How does a small helical protein grip a surface that mixes exposed hydrophobic side chains, backbone groups along strands, and charged, glycine-rich loops? The first call for close packing, while the rest need well-placed polar partners to repay the loss of water. The target here is a bacterial DUF493 domain-containing protein, and the binder is a 92-residue minibinder.

Target sequence: MTMAASKNQKPTIEYPCPWAFKVIGREEAAVCRAIDQCLADCLADGADGAGGGAERGARITVGRTSSGGKYVSVNLELRVDSEQERNALFQALANRPEVRIVI

Starting binder: QRNFSRRYLRFRLIKQAARAAVDRFLENDGDDDESFAEVLREIYQIAAENLPGPDANRRLYRRLARQAEQLLELHDLKVLPELELRKQWLDQ

In silico complex, binder last:
């Protein structure tokens, strides 16, 4: 048996690239608003203005609702320009109280 | 033989598998909190597949749990800190 005690290595991804987040929460409208706020907070600061999600081609598509209606999925697809931008967006989504999982 | 990064291919497979687990939960009957927690356990198991082998003692289990959290973060997956799965794994 061979074990390696090394740091985890990140995937190599070339930017800009298309990215998809699947966002799970309890209420569709609340999740969608949370996504919009995260896009505004994380993208296109400064010269590009407050419309950063639109400039990245962000598309929000409602997915499935669970059998009892307690959970809903909402898909976010957009172009991300860097790993820093992707991670900032991931963390902002993950920190929202409306969001149970981000994938 | 392929020249693509094996870590990138593995990342894609892990993300696809985690998304499939969520999709199965959404499609199945039952959406109580226990069923949701089982999805989180499955996502943890998928991430943990990239950890060292299964012959770990108790200290290695704690290292495996932390590595699974790091892999989930690296693959844009989140498990809330207060989730029962994480506490149970780390405490025992």
């Amino acid at each position: 048996m061979t074990m390696a005690a090394s740091k985890n290595q990140k995937p190599t991804i070339e930017y800009p690239c298309p990215w998809a987040f699947k966002v799970i929460g309890r209420e569709e409208a609340a999740v969608c608003r949370a996504i919009d706020q995260c896009l505004a907070d994380c993208l296109a600061d400064g010269a590009d203005g407050a419309g950063g999600g639109a400039e990245r081609g962000a598309r929000i598509t409602v997915g499935r609702t669970s059998s009892g209606g307690k959970y809903v999925s909402v898909n976010l697809e957009l172009r991300v320009d860097s790993e820093q931008e992707r991670n900032a967006l991931f963390q902002a989504l993950a920190n929202r109280p409306e969001v149970r999982i981000v994938i | 033989q392929r020249n693509f990064s094996r870590r990138y291919l593995r990342f894609r497979l892990i993300k696809q598998a985690a998304r499939a687990a969520v999709d199965r939960f959404l499609e199945n009957d039952g959406d109580d909190d226990e069923s949701f927690a089982e999805v989180l356990r499955e996502i943890y198991q998928i991430a943990a597949e990239n950890l060292p082998g299964p012959d770990a003692n108790r200290r290695l289990y704690r290292r495996l749990a932390r590595q699974a959290e790091q892999l989930l973060e690296l693959h844009d997956l989140k498990v809330l800190p207060e989730l029962e799965l994480r506490k149970q794994w780390l405490d025992q």

All structures and outcomes here are computed, and none has been checked by experiment. Each trial makes replacements in the binder and is compared with the parent sequence, the best design up to that point.

## Trial 1: positions 27, 36, 67 and 73

True or false: E to I at position 27, F to L at 36, Q to E at 67 and E to V at 73 together strengthen binding.

Prediction: False; binding gets much weaker. The variant cannot be placed reliably on the target. In the parent, E27 forms a salt bridge with target R64, F36 rests against target I24, Y71 and R100, and Q67 and E73 make no lasting contact. Losing the charge pair or the aromatic ring could matter, but the effects cannot be separated.

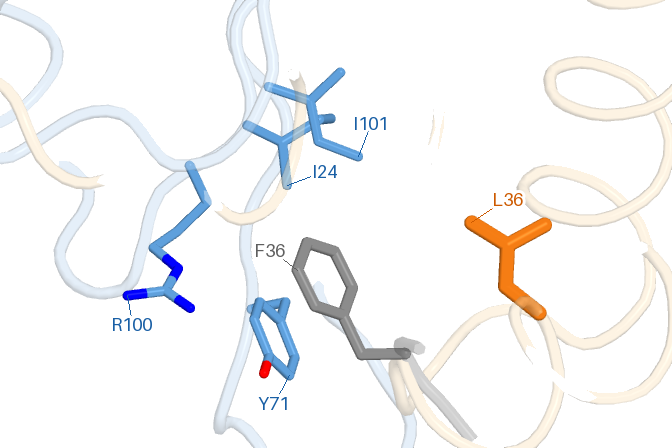
F to L at position 36, overlaid on the earlier pose near target I24, Y71, R100 and I101, with the old side chain gray, the new orange and target residues blue. Each close-up shows one of several predicted models, with close polar atoms joined by dashes; the text goes by what most predictions agree on, which may be fewer bonds.

## Trial 2: position 11

What does F to L at position 11 mean for binding?

Prediction: Reduced binding. F11, in the first helix, lies against target W19, and with leucine no dependable pose emerges. The broad tryptophan ring probably pairs better with another flat ring than with a smaller, branched side chain.

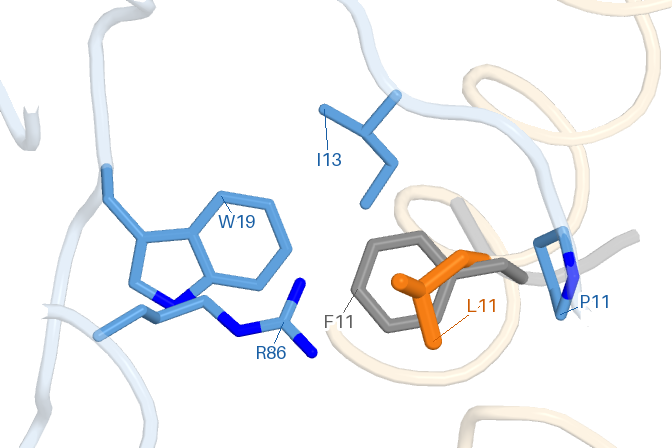
F to L at position 11, with target P11, I13, W19 and R86.

## Trial 3: positions 27, 28, 31 and 40

E to S at position 27, N to Q at 28, D to G at 31 and L to A at 40: keep or toss?

Prediction: Toss; binding worsens sharply. No trustworthy complex forms. The parent's loop residue D31 hydrogen-bonds to target S66 and the backbone of target G68, G69 and K70, which glycine has no side chain to do. The replacements also remove E27's charge and shorten L40, which covers target I101, while N28 only grazes target S67. Several losses may add up.

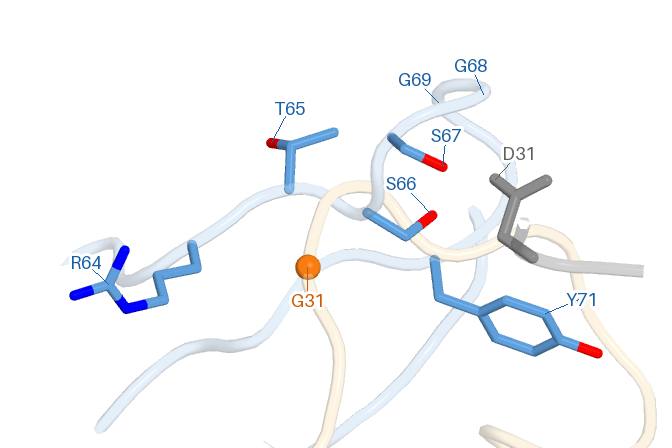
D to G at position 31, overlaid on the earlier pose beside target R64 through G69 and Y71.

## Trial 4: position 18

Is A to L at position 18 better, worse or a tie?

Prediction: A tie. Both side chains touch target I103 from the first helix. Meanwhile, binder K15 loses that same isoleucine, and binder D33 loses its salt bridge to target R26. The extra bulk seems tolerated without benefit, and the parent stays.

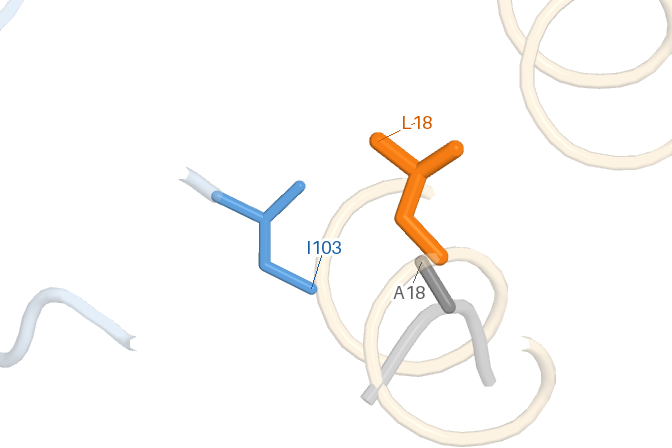
A to L at position 18, with target I103.

## Trial 5: positions 19, 39 and 71

Do R to Q at position 19, V to F at 39 and L to Q at 71 sacrifice binding strength?

Prediction: No, strength improves. R19 holds a positive charge near target K22, whereas neutral Q19 keeps the contact without the repulsion. F39 reaches target I101 and Q71 reaches target R100, where their predecessors make no consistent contact. Charge relief and added packing may both help, though the binder also moves and loses some contacts elsewhere. This variant becomes the parent sequence.

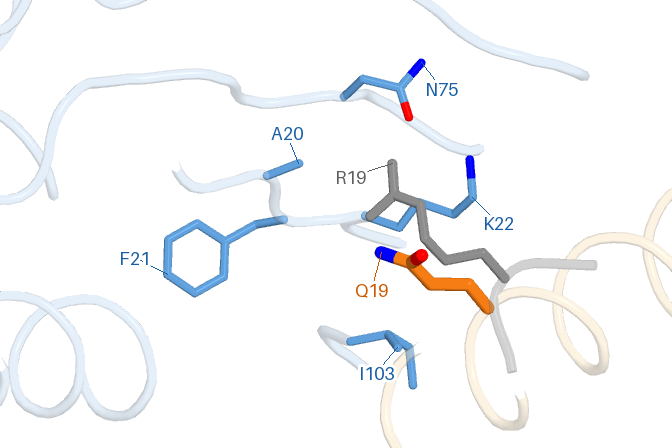
R to Q at position 19, with target A20, F21, K22, N75 and I103.

## Trial 6: position 67

Is Q to E at position 67 a gain or a loss for binding?

Prediction: Seemingly a large loss. In this parent, Q67 of the third helix nestles against target A94, I101 and V102 and hydrogen-bonds to the V102 backbone. With glutamate, the docking becomes uncertain. Its shape is similar, but it lacks the amide hydrogen-bond donor and would bring a charge among nonpolar neighbours, either of which could explain the result.

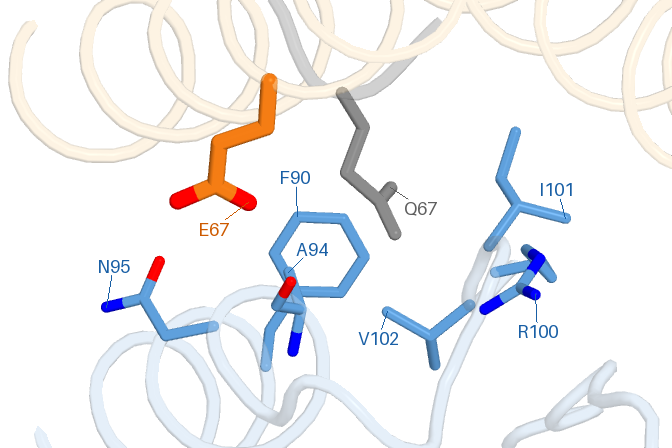
Q to E at position 67, overlaid on the earlier pose near target F90, A94, N95, R100, I101 and V102.

## Trial 7: positions 15, 25 and 67

True or false: K to R at position 15, F to W at 25 and Q to E at 67 together strengthen binding.

Prediction: False; binding gets far weaker. No reliable arrangement is found. In the parent, K15 lies along target W19 and bonds to the target A20 backbone, while F25 touches target Y71. Glutamate at 67 is damaging enough alone, so this says little about the other two replacements.

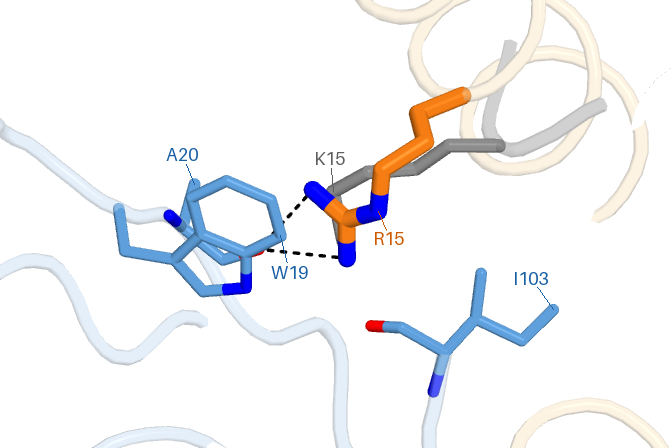
K to R at position 15, with target W19, A20 and I103.

## Trial 8: positions 7, 56, 57 and 64

How would you summarise binding with R to P at position 7, A to P at 56, N to L at 57 and L to Q at 64?

Prediction: Greatly enhanced binding. In the third helix, N57 only brushes the target, but L57 settles against target R86 and F90. P56 meets target E83 more fully than alanine does, and Q64 keeps leucine's contact with target F90. Position 7 trades target T12 for P11, and as the binder repositions, its F4 gains target C17 and P18. Hydrophobic burial and proline's rigidity are plausible contributors, though neither is tested alone. All four replacements enter the parent sequence.

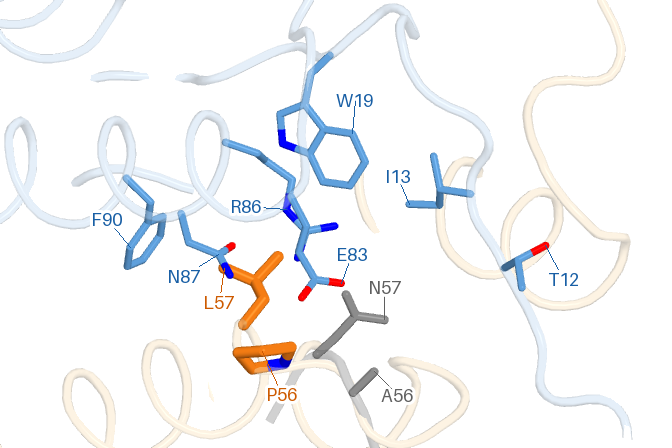
N to L at position 57 and A to P at 56, with target T12, I13, W19, E83, R86, N87 and F90.

## Trial 9: positions 4, 15 and 63

Keep or toss F to Y at position 4, K to R at 15 and R to Q at 63?

Prediction: Toss; binding worsens. F4 contacts target I13, C17, P18 and W19, but Y4 retains only P18. R15 preserves lysine's contacts, and position 63 skims target Q91 either way. The added hydroxyl may suit that nonpolar patch poorly, although the trial does not isolate it.

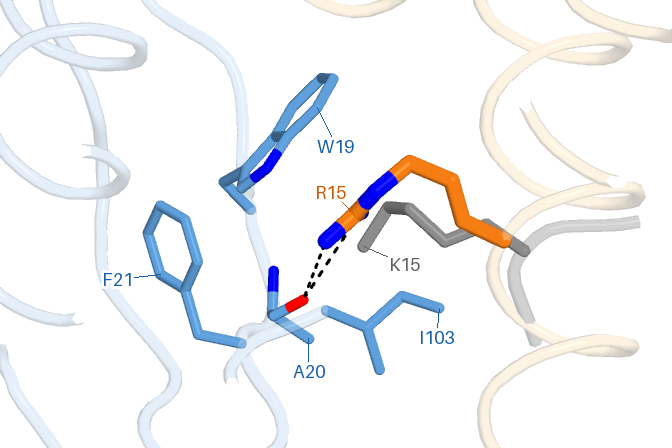
K to R at position 15, with target W19, A20, F21 and I103.

## Trial 10: positions 22, 30, 31 and 64

Which tag fits V to L at position 22, G to A at 30, D to G at 31 and Q to R at 64: better, worse or tie?

Prediction: Worse. The binder adopts a different pose. L22 adds target I103 to valine's contacts, and position 30 remains marginal. However, G31 gives up aspartate's hydrogen bonds to the target loop, and R64 of the binder leaves target F90. These losses probably outweigh the added packing.

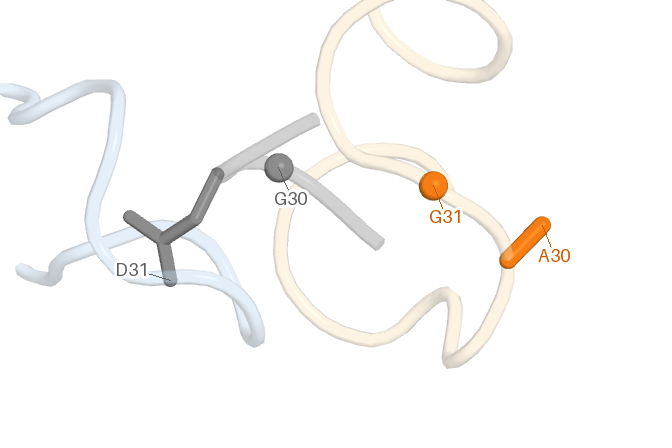
D to G at position 31 and G to A at 30, with the old binder overlaid on the new pose and no target residue close enough to draw.

## Trial 11: positions 27, 44, 56 and 64

Is binding strength sacrificed by E to S at position 27, Y to N at 44, P to K at 56 and Q to M at 64?

Prediction: Yes, a great deal of it. S27 cannot keep the salt bridge to target R64. In the second helix, N44 touches target I101 but loses tyrosine's hydrogen bond to the target V102 backbone and its packing against target I103. K56 and M64 disengage from target E83 and F90, respectively. With losses across all three helices, no single cause stands out.

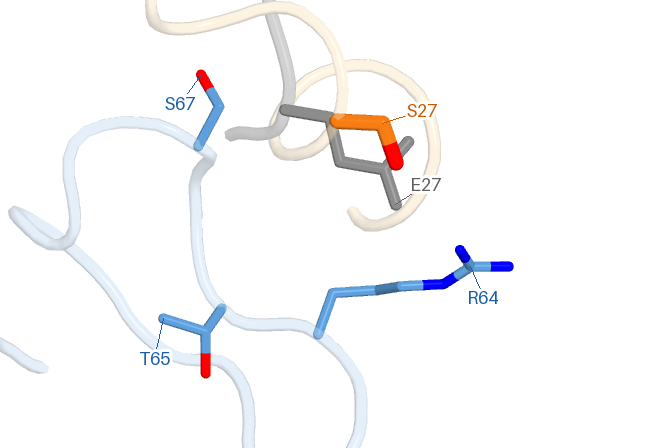
E to S at position 27, with target R64, T65 and S67.

## Trial 12: position 25

In your view, is F to W at position 25 a gain or a loss?

Prediction: Seemingly a gain. In this pose, neither ring makes lasting contact with the target, so local contacts do not explain it. Elsewhere, binder R2 gains a hydrogen bond to the target Y15 backbone, Y8 reaches target C17, and P52 reaches target I13. The effect may be indirect. W25 joins the parent sequence.

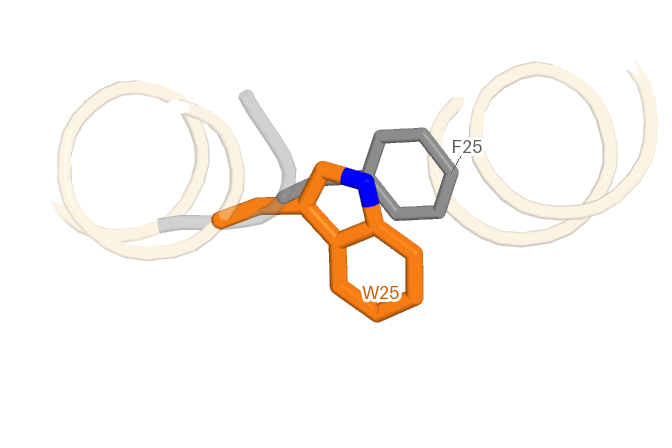
F to W at position 25, with no target residue near enough to draw.

## Trial 13: positions 2, 31, 57 and 72

True or false: R to M at position 2, D to S at 31, L to E at 57 and L to T at 72 together strengthen binding.

Prediction: False; binding drops steeply. The complex is no longer convincingly modelled. The replacements remove R2's salt bridge to target E14 and D31's loop-binding carboxylate. They also put polar groups where L57 meets target W19, R86 and F90 and where L72 meets target Y71 and I101. Any of these could contribute.

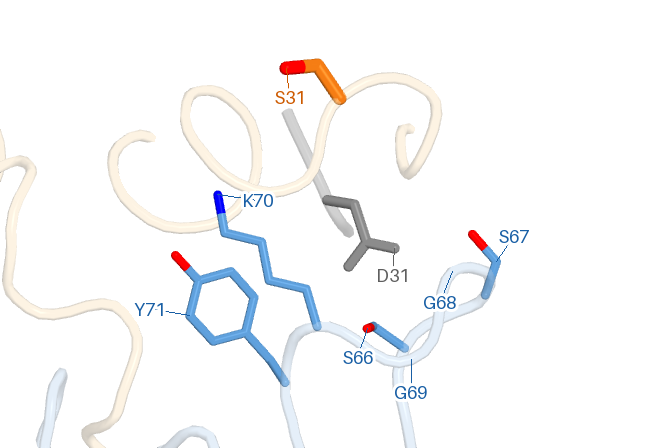
D to S at position 31, overlaid on the earlier pose beside target S66 through Y71.

## Trial 14: positions 2, 8, 52 and 57

What happens to binding with R to Y at position 2, Y to I at 8, P to Q at 52 and L to H at 57?

Prediction: Greatly reduced binding. The variant has no dependable placement. In the parent, Y8 touches target I13, C17 and W19 and bonds to the target P18 backbone, while P52 sits against target T12 and I13. Changing these along with R2 and L57 probably undermines this whole end of the interface.

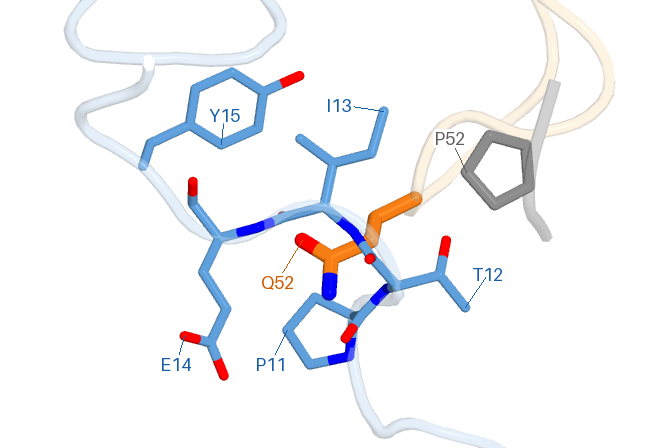
P to Q at position 52, overlaid on the earlier pose beside target P11 through Y15.

## Trial 15: positions 36, 72 and 75

F to L at position 36, L to M at 72 and H to Y at 75: keep or toss?

Prediction: Toss; binding worsens greatly. L36 keeps target Y71 and adds target R100 and I101. M72, however, loses leucine's packing and its backbone hydrogen bond to target R100, and Y75 loses histidine's faint contact with that arginine. Release of the third helix here may be the cost, despite the new contacts.

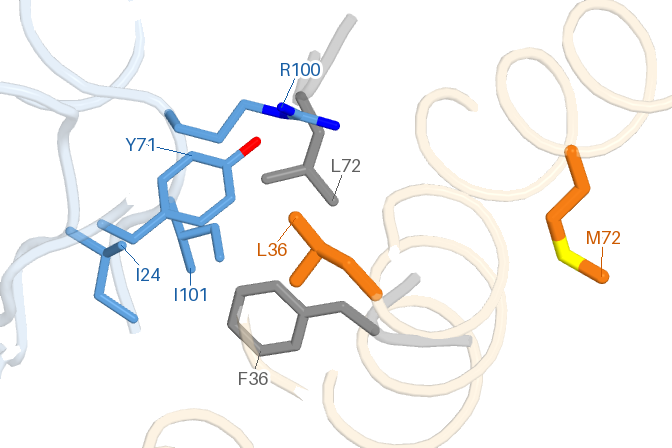
F to L at position 36 and L to M at 72, with target I24, Y71, R100 and I101.

## Trial 16: position 75

Better, worse or tie: H to L at position 75?

Prediction: Much worse. H75 only grazes target R100, and leucine makes no lasting contact. Yet the unchanged binder L72 also lets go of target Y71, R100 and I101. Position 72 detaches with tyrosine at 75 too, suggesting that histidine helps seat this stretch of helix.

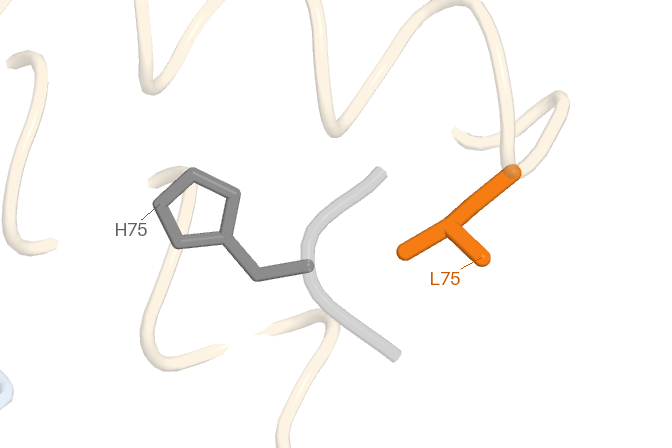
H to L at position 75, with the old binder overlaid on the new pose and no target residue within drawing distance.

## What does this target want?

The best design comes from trial 12 and carries the replacements of trials 5, 8 and 12. It is predicted to bind far better than the starting binder, with a confidently modelled interface.

Final binder: QRNFSRPYLRFRLIKQAAQAAVDRWLENDGDDDESFAEFLREIYQIAAENLPGPDPLRRLYRRQARQAEQQLELHDLKVLPELELRKQWLDQ

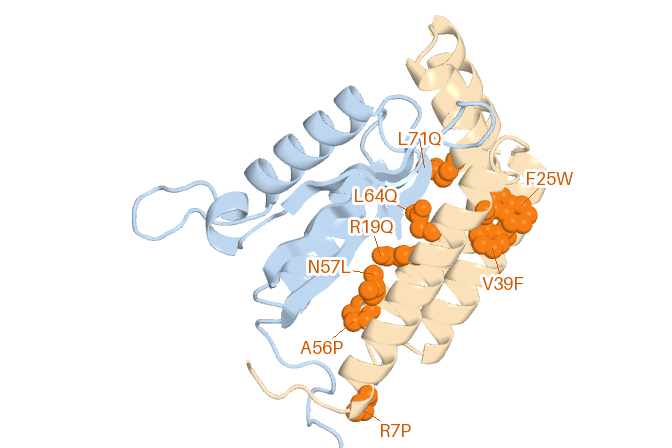
The final complex, with the target pale blue, the binder pale orange and side chains that differ from the start as orange spheres.

The predictions favor aromatic side chains at binder positions 4, 8 and 11, around target C17, P18 and W19. They also favor nonpolar cover for target F90 from L57, L60 and Y61, and for target I101 and I103 from L40, I43, Y44 and L72.

Polar groups are favored where they have specific partners. Binder D31 holds the target's glycine-rich loop, while R2, D23 and E27 pair with target E14, K22 and R64, respectively. Neutral Q19 fits beside target K22. Most of these preferences rest on modelled contacts and grouped replacements, so individual contributions remain uncertain.

Single replacements give the clearest guidance. The predictions favor tryptophan at 25 and disfavor leucine at 11, glutamate at 67 and leucine at 75. Positions 25 and 75 also suggest caution about treating a residue as free to change just because it has little contact with the target.